# Mutations in an antibody Fv directed at a putative XRE-family transcriptional regulator from Cyanophyceae

Target sequence: MIKNNIKSLMEAQGLTRYRLWKDTKLNRETAYRLYDDPDYIPSKSVMECLWKTYRWQPAQYIFCIPEELTQQAV

Starting Fv: VH: QVQLQQSGPGLVKPSQTLSLTCTVAGGPVILRGYNSSWIRQPAGKGLEWIGRINDRRRTYYNPSLKSRVTISVDTSKNQFSLRLSSVTAEDTAVYYCARVWSVRPDRGLIMYVWGKGTTVTVSS VL: AIRMTQSPSSLSASVGDRVTITCQASQDVDMYLNWYQQKPGKAPKLLIYVSNLLATGVPSRFSGSGFGTDFTFTISSLQPEDIATYYCQQGYDSTITFGQGTKLEIK

Computed backbone of the complex, before any changes:
Amino acid sequence: MIKNNIKSLMEAQGLTRYRLWKDTKLNRETAYRLYDDPDYIPSKSVMECLWKTYRWQPAQYIFCIPEELTQQAV
Amino acid sequence: QVQLQQSGPGLVKPSQTLSLTCTVAGGPVILRGYNSSWIRQPAGKGLEWIGRINDRRRTYYNPSLKSRVTISVDTSKNQFSLRLSSVTAEDTAVYYCARVWSVRPDRGLIMYVWGKGTTVTVSS
Amino acid sequence: AIRMTQSPSSLSASVGDRVTITCQASQDVDMYLNWYQQKPGKAPKLLIYVSNLLATGVPSRFSGSGFGTDFTFTISSLQPEDIATYYCQQGYDSTITFGQGTKLEIK
Repeated sequence: MIKNNIKSLMEAQGLTRYRLWKDTKLNRETAYRLYDDPDYIPSKSVMECLWKTYRWQPAQYIFCIPEELTQQAV
Repeated sequence: QVQLQQSGPGLVKPSQTLSLTCTVAGGPVILRGYNSSWIRQPAGKGLEWIGRINDRRRTYYNPSLKSRVTISVDTSKNQFSLRLSSVTAEDTAVYYCARVWSVRPDRGLIMYVWGKGTTVTVSS
Repeated sequence: AIRMTQSPSSLSASVGDRVTITCQASQDVDMYLNWYQQKPGKAPKLLIYVSNLLATGVPSRFSGSGFGTDFTFTISSLQPEDIATYYCQQGYDSTITFGQGTKLEIK
């Protein structure tokens, strides 16, 4: 599985979903989804926008997570 | 789905070497991005990390235990093992093995599968 | 070594209460902070990884937040099955350090 953790980067800087939307000038739904949905994978253009706005590299917020990570001992 | 099965003696005499083994089922013990780790917990106390071995067979140990600890892998048996030398009563604990995902090389270490634990008593 | 300090060490709450546990790192650990639940006589179970991501199958009443040195774990509405000891764990500096644990009991 691939996950985003934009939420954690925003919390580090005290950014709200509203502030992200206003700073990036992304579509409001897209900006809010970055925060709200860890399964949302931003497009190339969205990632470039985040870089231009906040200097976040994709490696700071995109993670590969194995499906078995959620497995507990039986 | 990966599962861990622990084996090893529950009673060890002081000054001896504690030796525990963890068998990995449902996946190879060495796999890119995965590590193997040992943790212990004295009765009624918190978790203490012992050490880990990564996918390139490099080892990292708790500094407080480093001089007495060896963690190794046997790929032919799909196992990883703990050896803790010169044990005392202070080493009495439940010992857990765990499988670790590393979201970055040697960083972002997540213990997502745990063995059921082995109670080890150090006593004469 | 990076030290992890949890607060409180123990906590008693009623079913339905909002429960908050904090974890403070002695050094910046970025977002690389996990939370585990341990029930008596059982191995720990991963609940939250990378500050705020829920492990699959973990109920949505569990949440996490934080970055750097200050992290928070929350149960929005305490259930009877949530009686456990909770541990935070950093995995940032190639070593692993646990908090001392928070024992949660139901009133």

Numbering runs sequentially along each chain. Antibody residues are labelled heavy or light, and unlabelled residues belong to the target. All structures are models, and every effect on binding is a computational judgement of the predicted interface, not a measurement.

The site joins the target's N-terminal strand and helix to a strand and loop near its C-terminus. In the starting model, F63 is surrounded by heavy V103 and R104 and light M31, Y32 and V50. Heavy R104 hydrogen-bonds to the backbone of A59 and I62, and heavy W101 to that of C64. Heavy Y34, W101 and Y112 and light Y49 cover I65, P66, E68 and L69 between them. On the N-terminal side, light N52 and the light V50 backbone bond to N5, while the light G66 backbone bonds to S8 and E11.

Each step modifies the incumbent, the best design up to that point, and is compared with it.

## Step 1: heavy Y34K and W101L, light Y49F

Mutating Y to K at heavy position 34, W to L at heavy 101 and Y to F at light 49 is predicted to diminish binding greatly. The original aromatics cover I65, P66 and L69, and heavy W101 also bonds to the C64 backbone. The variant cannot be placed reliably on the target. Losing two rings and a hydrogen-bond donor is a plausible cause, though no single mutation can be blamed.

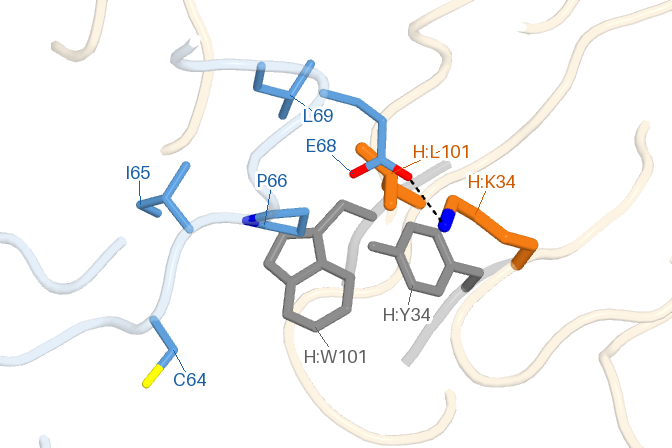
Heavy W101L and Y34K near target C64, P66 and L69, with old side chains in gray, new ones in orange and target residues in blue. In every panel, a dashed line is a polar contact in that particular model; the text goes by what most predictions agree on, which may be fewer bonds.

## Step 2: heavy Y34H, light N52Q and A55L

With Y to H at heavy position 34, N to Q at light 52 and A to L at light 55, the design comes out far behind in the prediction. Heavy H34 only grazes P66, where tyrosine rested against it. Light Q52 keeps the N5 bond and extends to K7, light L55 newly reaches L69, and the light G66 bond to S8 disappears. The added contacts apparently fail to offset the losses.

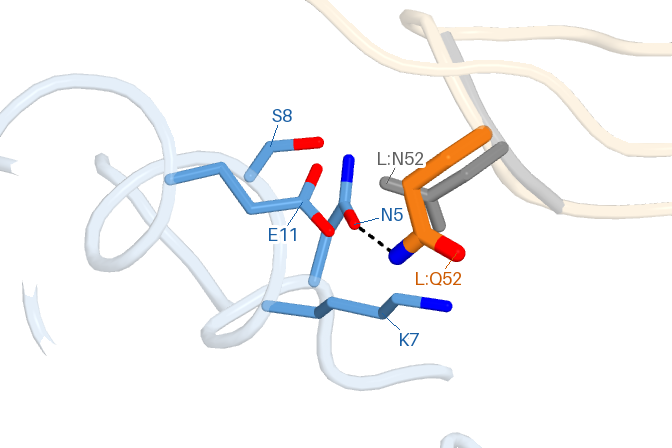
Light N52Q beside target N5, K7, S8 and E11.

## Step 3: light A55T

A to T at position 55 of light CDR-L2 leaves predicted binding about the same. Alanine has no consistent contact, while threonine reaches Q72 near the target's C-terminus. This peripheral contact seems to add little, and the mutation is not kept.

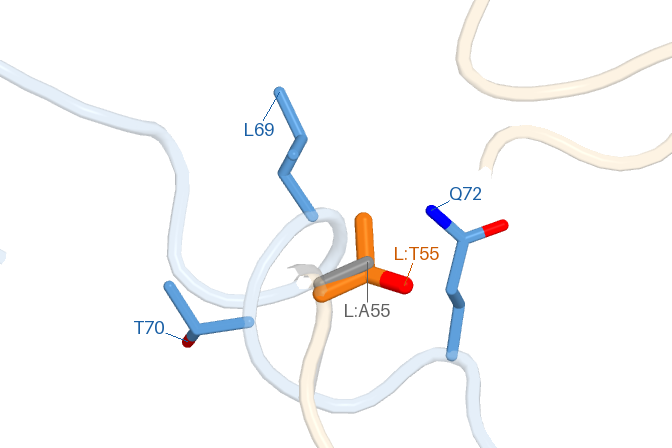
Light A55T with target L69, T70 and Q72.

## Step 4: light N52H

The variant with N to H at light position 52 is predicted to bind much worse. Histidine retains asparagine's hydrogen bond to N5 but also presses against N5, K7 and S8. Since the bond survives, the likelier problem is fitting a ring beside the start of the target helix.

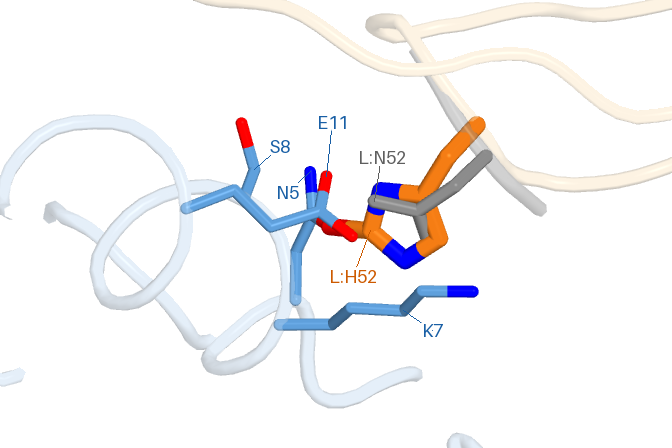
Light N52H beside target N5, K7, S8 and E11.

## Step 5: light M31Q

M to Q at position 31 of light CDR-L1 comes out behind in the prediction. Methionine lies against N5, S8, L9 and F63. Glutamine forms hydrogen bonds to N5, S8 and the Q60 backbone, but gives up L9, and light G66 loses its bond to S8. Burying an amide costs desolvation, so a flexible nonpolar side chain probably suits the L9 and F63 surface better.

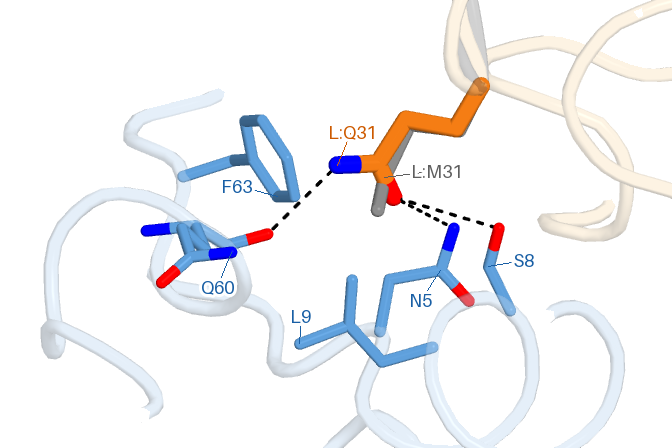
Light M31Q among target N5, S8, L9, Q60 and F63.

## Step 6: heavy W101A, Y112S and V113Q

In heavy CDR-H3, W to A at position 101, Y to S at 112 and V to Q at 113 are together predicted to diminish binding sharply. Heavy A101 still touches P66 but lacks tryptophan's C64 bond and L69 contact. Heavy S112 preserves the contacts with E68 and L69, and heavy 113 remains marginal to E68. The contacts point toward the missing tryptophan, although this step does not isolate it.

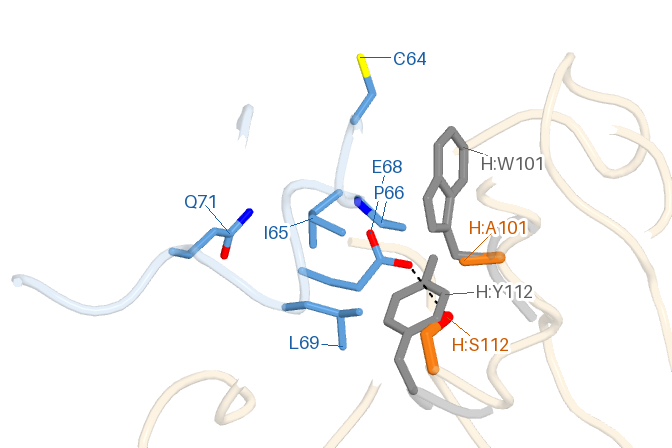
Heavy Y112S and W101A with target C64, P66, E68 and L69.

## Step 7: light Y49W

Y to W at light framework position 49 is predicted to bind worse. Tyrosine spans I65 and L69, whereas tryptophan leaves L69 for K3 and F63 while keeping I65. Heavy W101 gains I65, and heavy Y112 no longer rests against E68. The larger ring may be unsettling its neighbours.

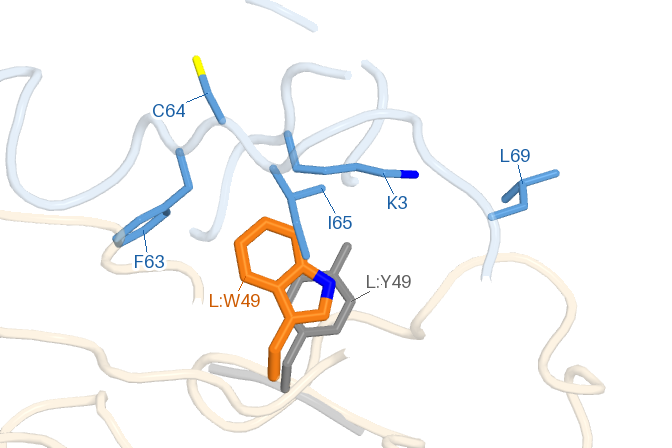
Light Y49W with target K3, F63, I65 and L69.

## Step 8: light T95V

The prediction is essentially unchanged by T to V at position 95 of light CDR-L3. Neither residue makes a lasting contact with the target, consistent with a hydroxyl-to-methyl swap mattering little here. The starting design remains the incumbent.

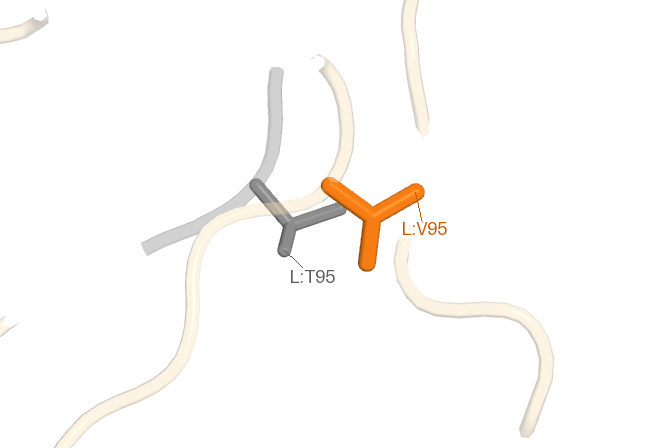
Light T95V, with no target residue near enough to draw.

## Step 9: light V50I

V to I at position 50 of light CDR-L2 is predicted to boost binding. Both residues bond to N5 through the backbone and lie against F63, so the contacts alone do not explain the gain. Isoleucine's extra carbon may fill the space beside the aromatic ring more completely. This variant becomes the incumbent.

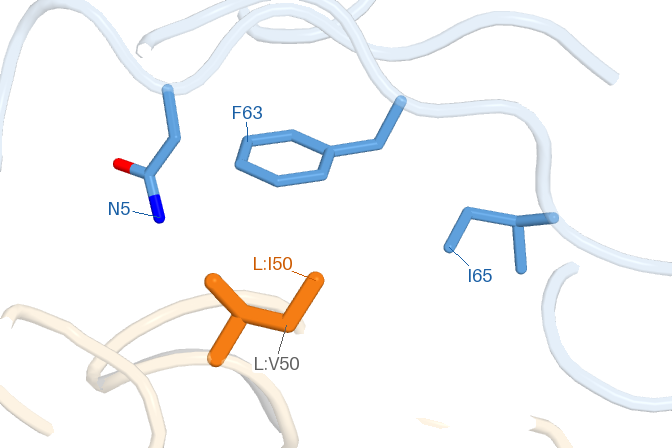
Light V50I with target N5, F63 and I65.

## Step 10: heavy R104S and Y112F, light Y49T

Combining R to S at heavy position 104, Y to F at heavy 112 and Y to T at light 49 puts the design far behind in the prediction. Heavy S104 loses arginine's bonds to the A59 and I62 backbone and its contact with F63. Light T49 falls short of I65 and L69. Heavy F112 stays against E68 and L69 but has no hydroxyl to bond with E68. The penalty may be shared among these losses.

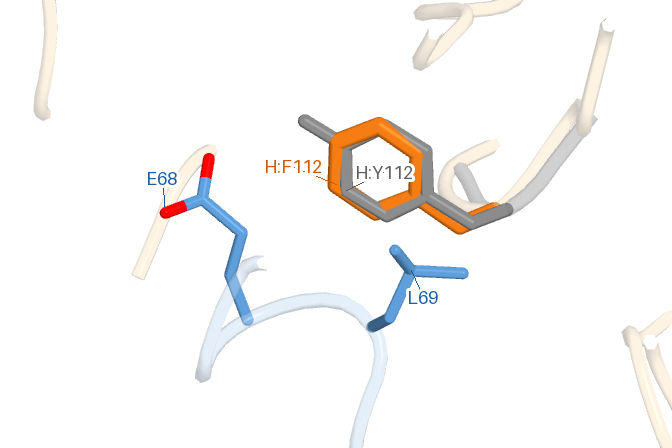
Heavy Y112F beside target E68 and L69.

## Step 11: light N52Y

N to Y at light position 52 is predicted to bind far worse. Tyrosine contacts N5, K7 and S8 without making asparagine's hydrogen bond. The bonds from light G66 to S8 and E11, and from heavy Y112 to E68, also vanish. As with glutamine and histidine, a larger residue reaches K7, suggesting that bulk here disturbs how the Fv sits.

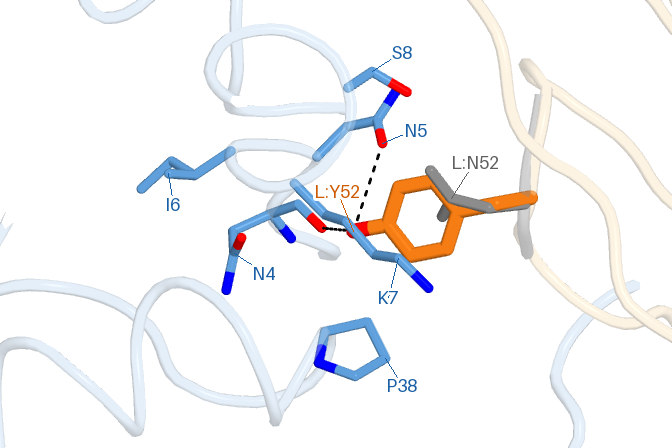
Light N52Y with target N5, K7, S8 and P38.

## Step 12: heavy W101Y, light Y32F and L53V

The design carrying W to Y at heavy position 101, Y to F at light 32 and L to V at light 53 comes out behind in the prediction. Heavy Y101 reproduces tryptophan's C64 bond and its contacts with P66 and L69. Light F32 firms up what is only a faint F63 contact in the incumbent, but light V53 loses P38 and merely brushes N5. Either the shorter light V53 or the smaller heavy-chain ring could be responsible.

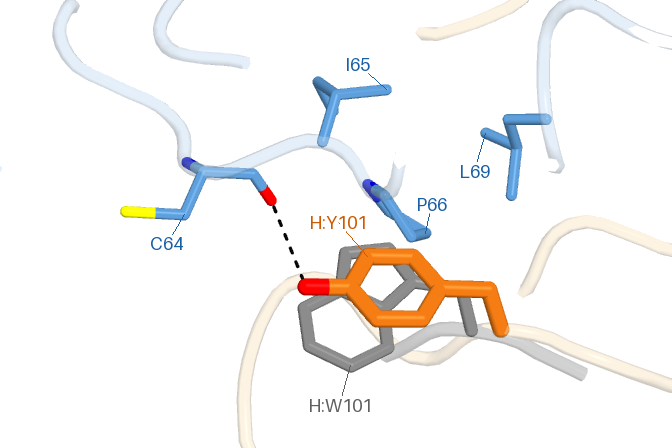
Heavy W101Y with target C64, I65, P66 and L69.

## Step 13: heavy R104Y and Y112F, light A55V

R to Y at heavy position 104, Y to F at heavy 112 and A to V at light 55 are jointly predicted to diminish binding. Heavy Y104 keeps the A59 backbone bond but loses I62 and F63. Heavy F112 again lacks the E68 bond, and light V55 only skims L69 and Q72. Arginine's several donors can bridge backbone carbonyls in a way that one hydroxyl is unlikely to match, which may contribute.

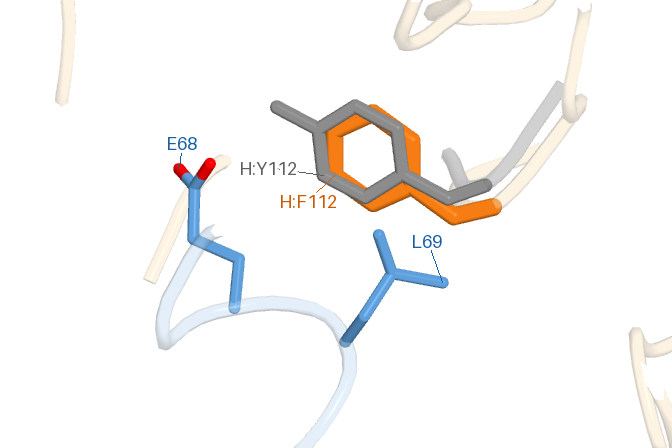
Heavy Y112F beside target E68 and L69.

## Step 14: heavy I110A, light Y32V and I50S

With I to A at heavy position 110, Y to V at light 32 and I to S at light 50, the variant is predicted to bind much worse. In the incumbent, heavy I110 meets L69, light I50 meets F63, and light Y32 is at the edge of F63. No dependable binding mode emerges once all three shrink, plausibly because too much nonpolar surface is removed.

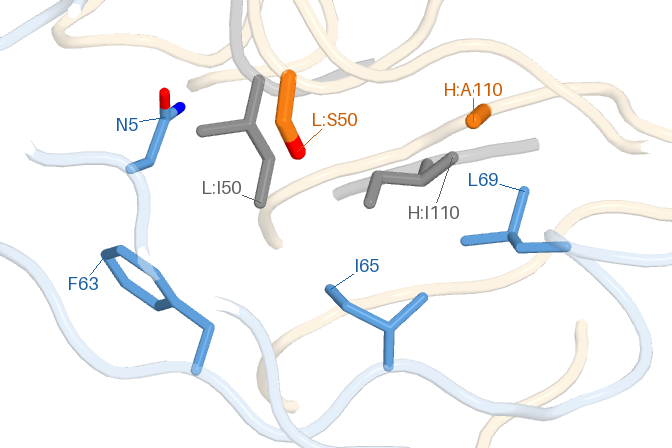
Light I50S and heavy I110A with target N5, F63, I65 and L69.

## Step 15: light I50R

On its own, I to R at light position 50 comes out far behind in the prediction. Isoleucine sits against F63, whereas arginine yields no trustworthy complex in which to read contacts. A long, charged side chain is presumably hard to accommodate in this nonpolar spot.

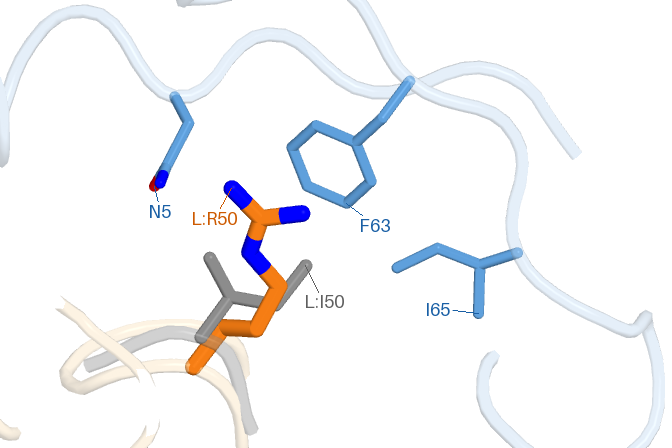
Light I50R near target N5, F63 and I65.

## Step 16: heavy Y34D, light I50P and L54F

Mutating Y to D at heavy position 34, I to P at light 50 and L to F at light 54 is predicted to diminish binding severely. The contacts of heavy Y34 with P66 and of light I50 with N5 and F63 give way to an uncertain placement. Light L54 has no regular contact to lose. Aspartate offers P66 little nonpolar surface, and proline could distort the backbone that bonds to N5, but the effects cannot be separated.

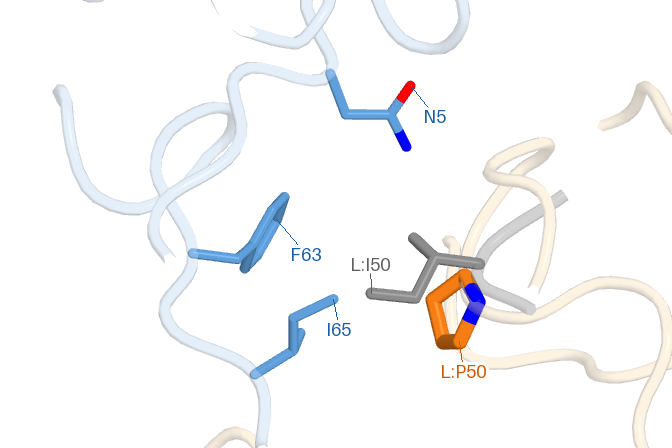
Light I50P near target N5, F63 and I65.

## Step 17: heavy Y34W and V103A, light I50L

Y to W at heavy position 34, V to A at heavy 103 and I to L at light 50 together come out ahead in the prediction. Each keeps its partners: heavy W34 meets P66, heavy A103 and light L50 meet F63, and the backbone bond to N5 persists. Nearby, heavy Y112 trades E68, including its hydrogen bond, for P66. Heavy V113 takes over L69 from heavy I110, and light T56 reaches E68. A broader ring at P66 and a reshaped fit around F63 may both help, but no mutation can be credited alone. All three enter the new incumbent.

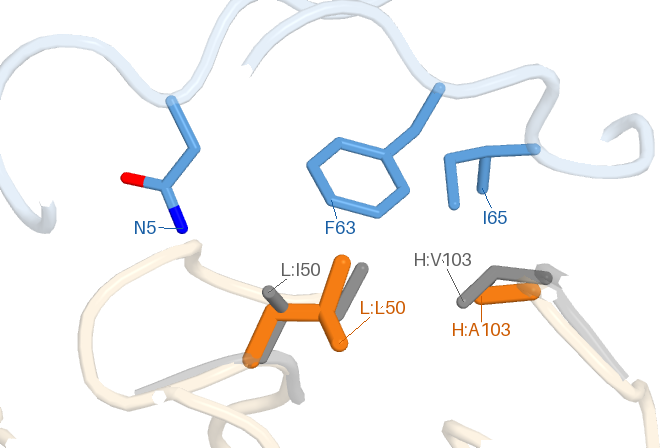
Light I50L and heavy V103A with target N5, F63 and I65.

## The final design

The step 17 variant is the best overall. It differs from the start by heavy Y34W, heavy V103A and light V50L, has a confidently modelled interface, and is predicted to bind far better than the starting Fv.

Final Fv: VH: QVQLQQSGPGLVKPSQTLSLTCTVAGGPVILRGWNSSWIRQPAGKGLEWIGRINDRRRTYYNPSLKSRVTISVDTSKNQFSLRLSSVTAEDTAVYYCARVWSARPDRGLIMYVWGKGTTVTVSS VL: AIRMTQSPSSLSASVGDRVTITCQASQDVDMYLNWYQQKPGKAPKLLIYLSNLLATGVPSRFSGSGFGTDFTFTISSLQPEDIATYYCQQGYDSTITFGQGTKLEIK

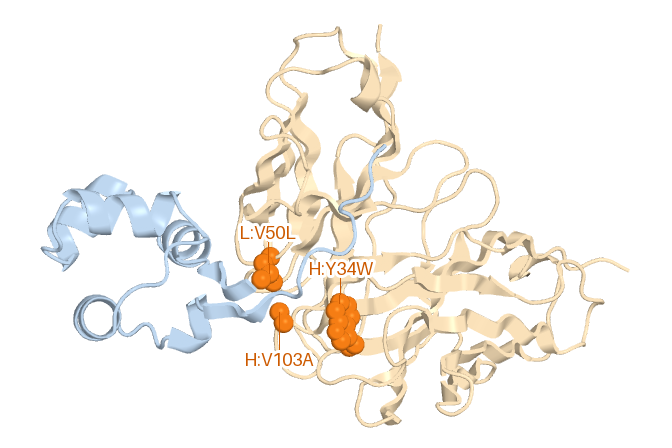
The final complex, with the target in pale blue, the Fv in pale orange and side chains that differ from the start as orange spheres.

## What this target wants from a binder

The predictions favor nonpolar packing around F63, with isoleucine or leucine at light 50, methionine at light 31 and a small residue such as alanine at heavy 103. Along I65 and P66 they favor aromatics: tyrosine at light 49 and tryptophan at heavy 34 and 101. The best design also retains hydrogen bonds to the target backbone from heavy W101 and R104, although the evidence for all these heavy-chain positions comes from combined mutations. At N5 the preference is for compact asparagine at light 52, with the nearby light G66 backbone bonding to E11.

The predictions argue against bulk at light 52, tryptophan at light 49, glutamine at light 31, arginine at light 50 and trimming several large interface side chains at once. The heavy Y112 bond to E68 appears dispensable, and conservative changes at light 55 and 95 make little difference. Additional contacts or hydrogen bonds do not by themselves improve predicted binding, which seems to depend more on side chains of the right size and polarity.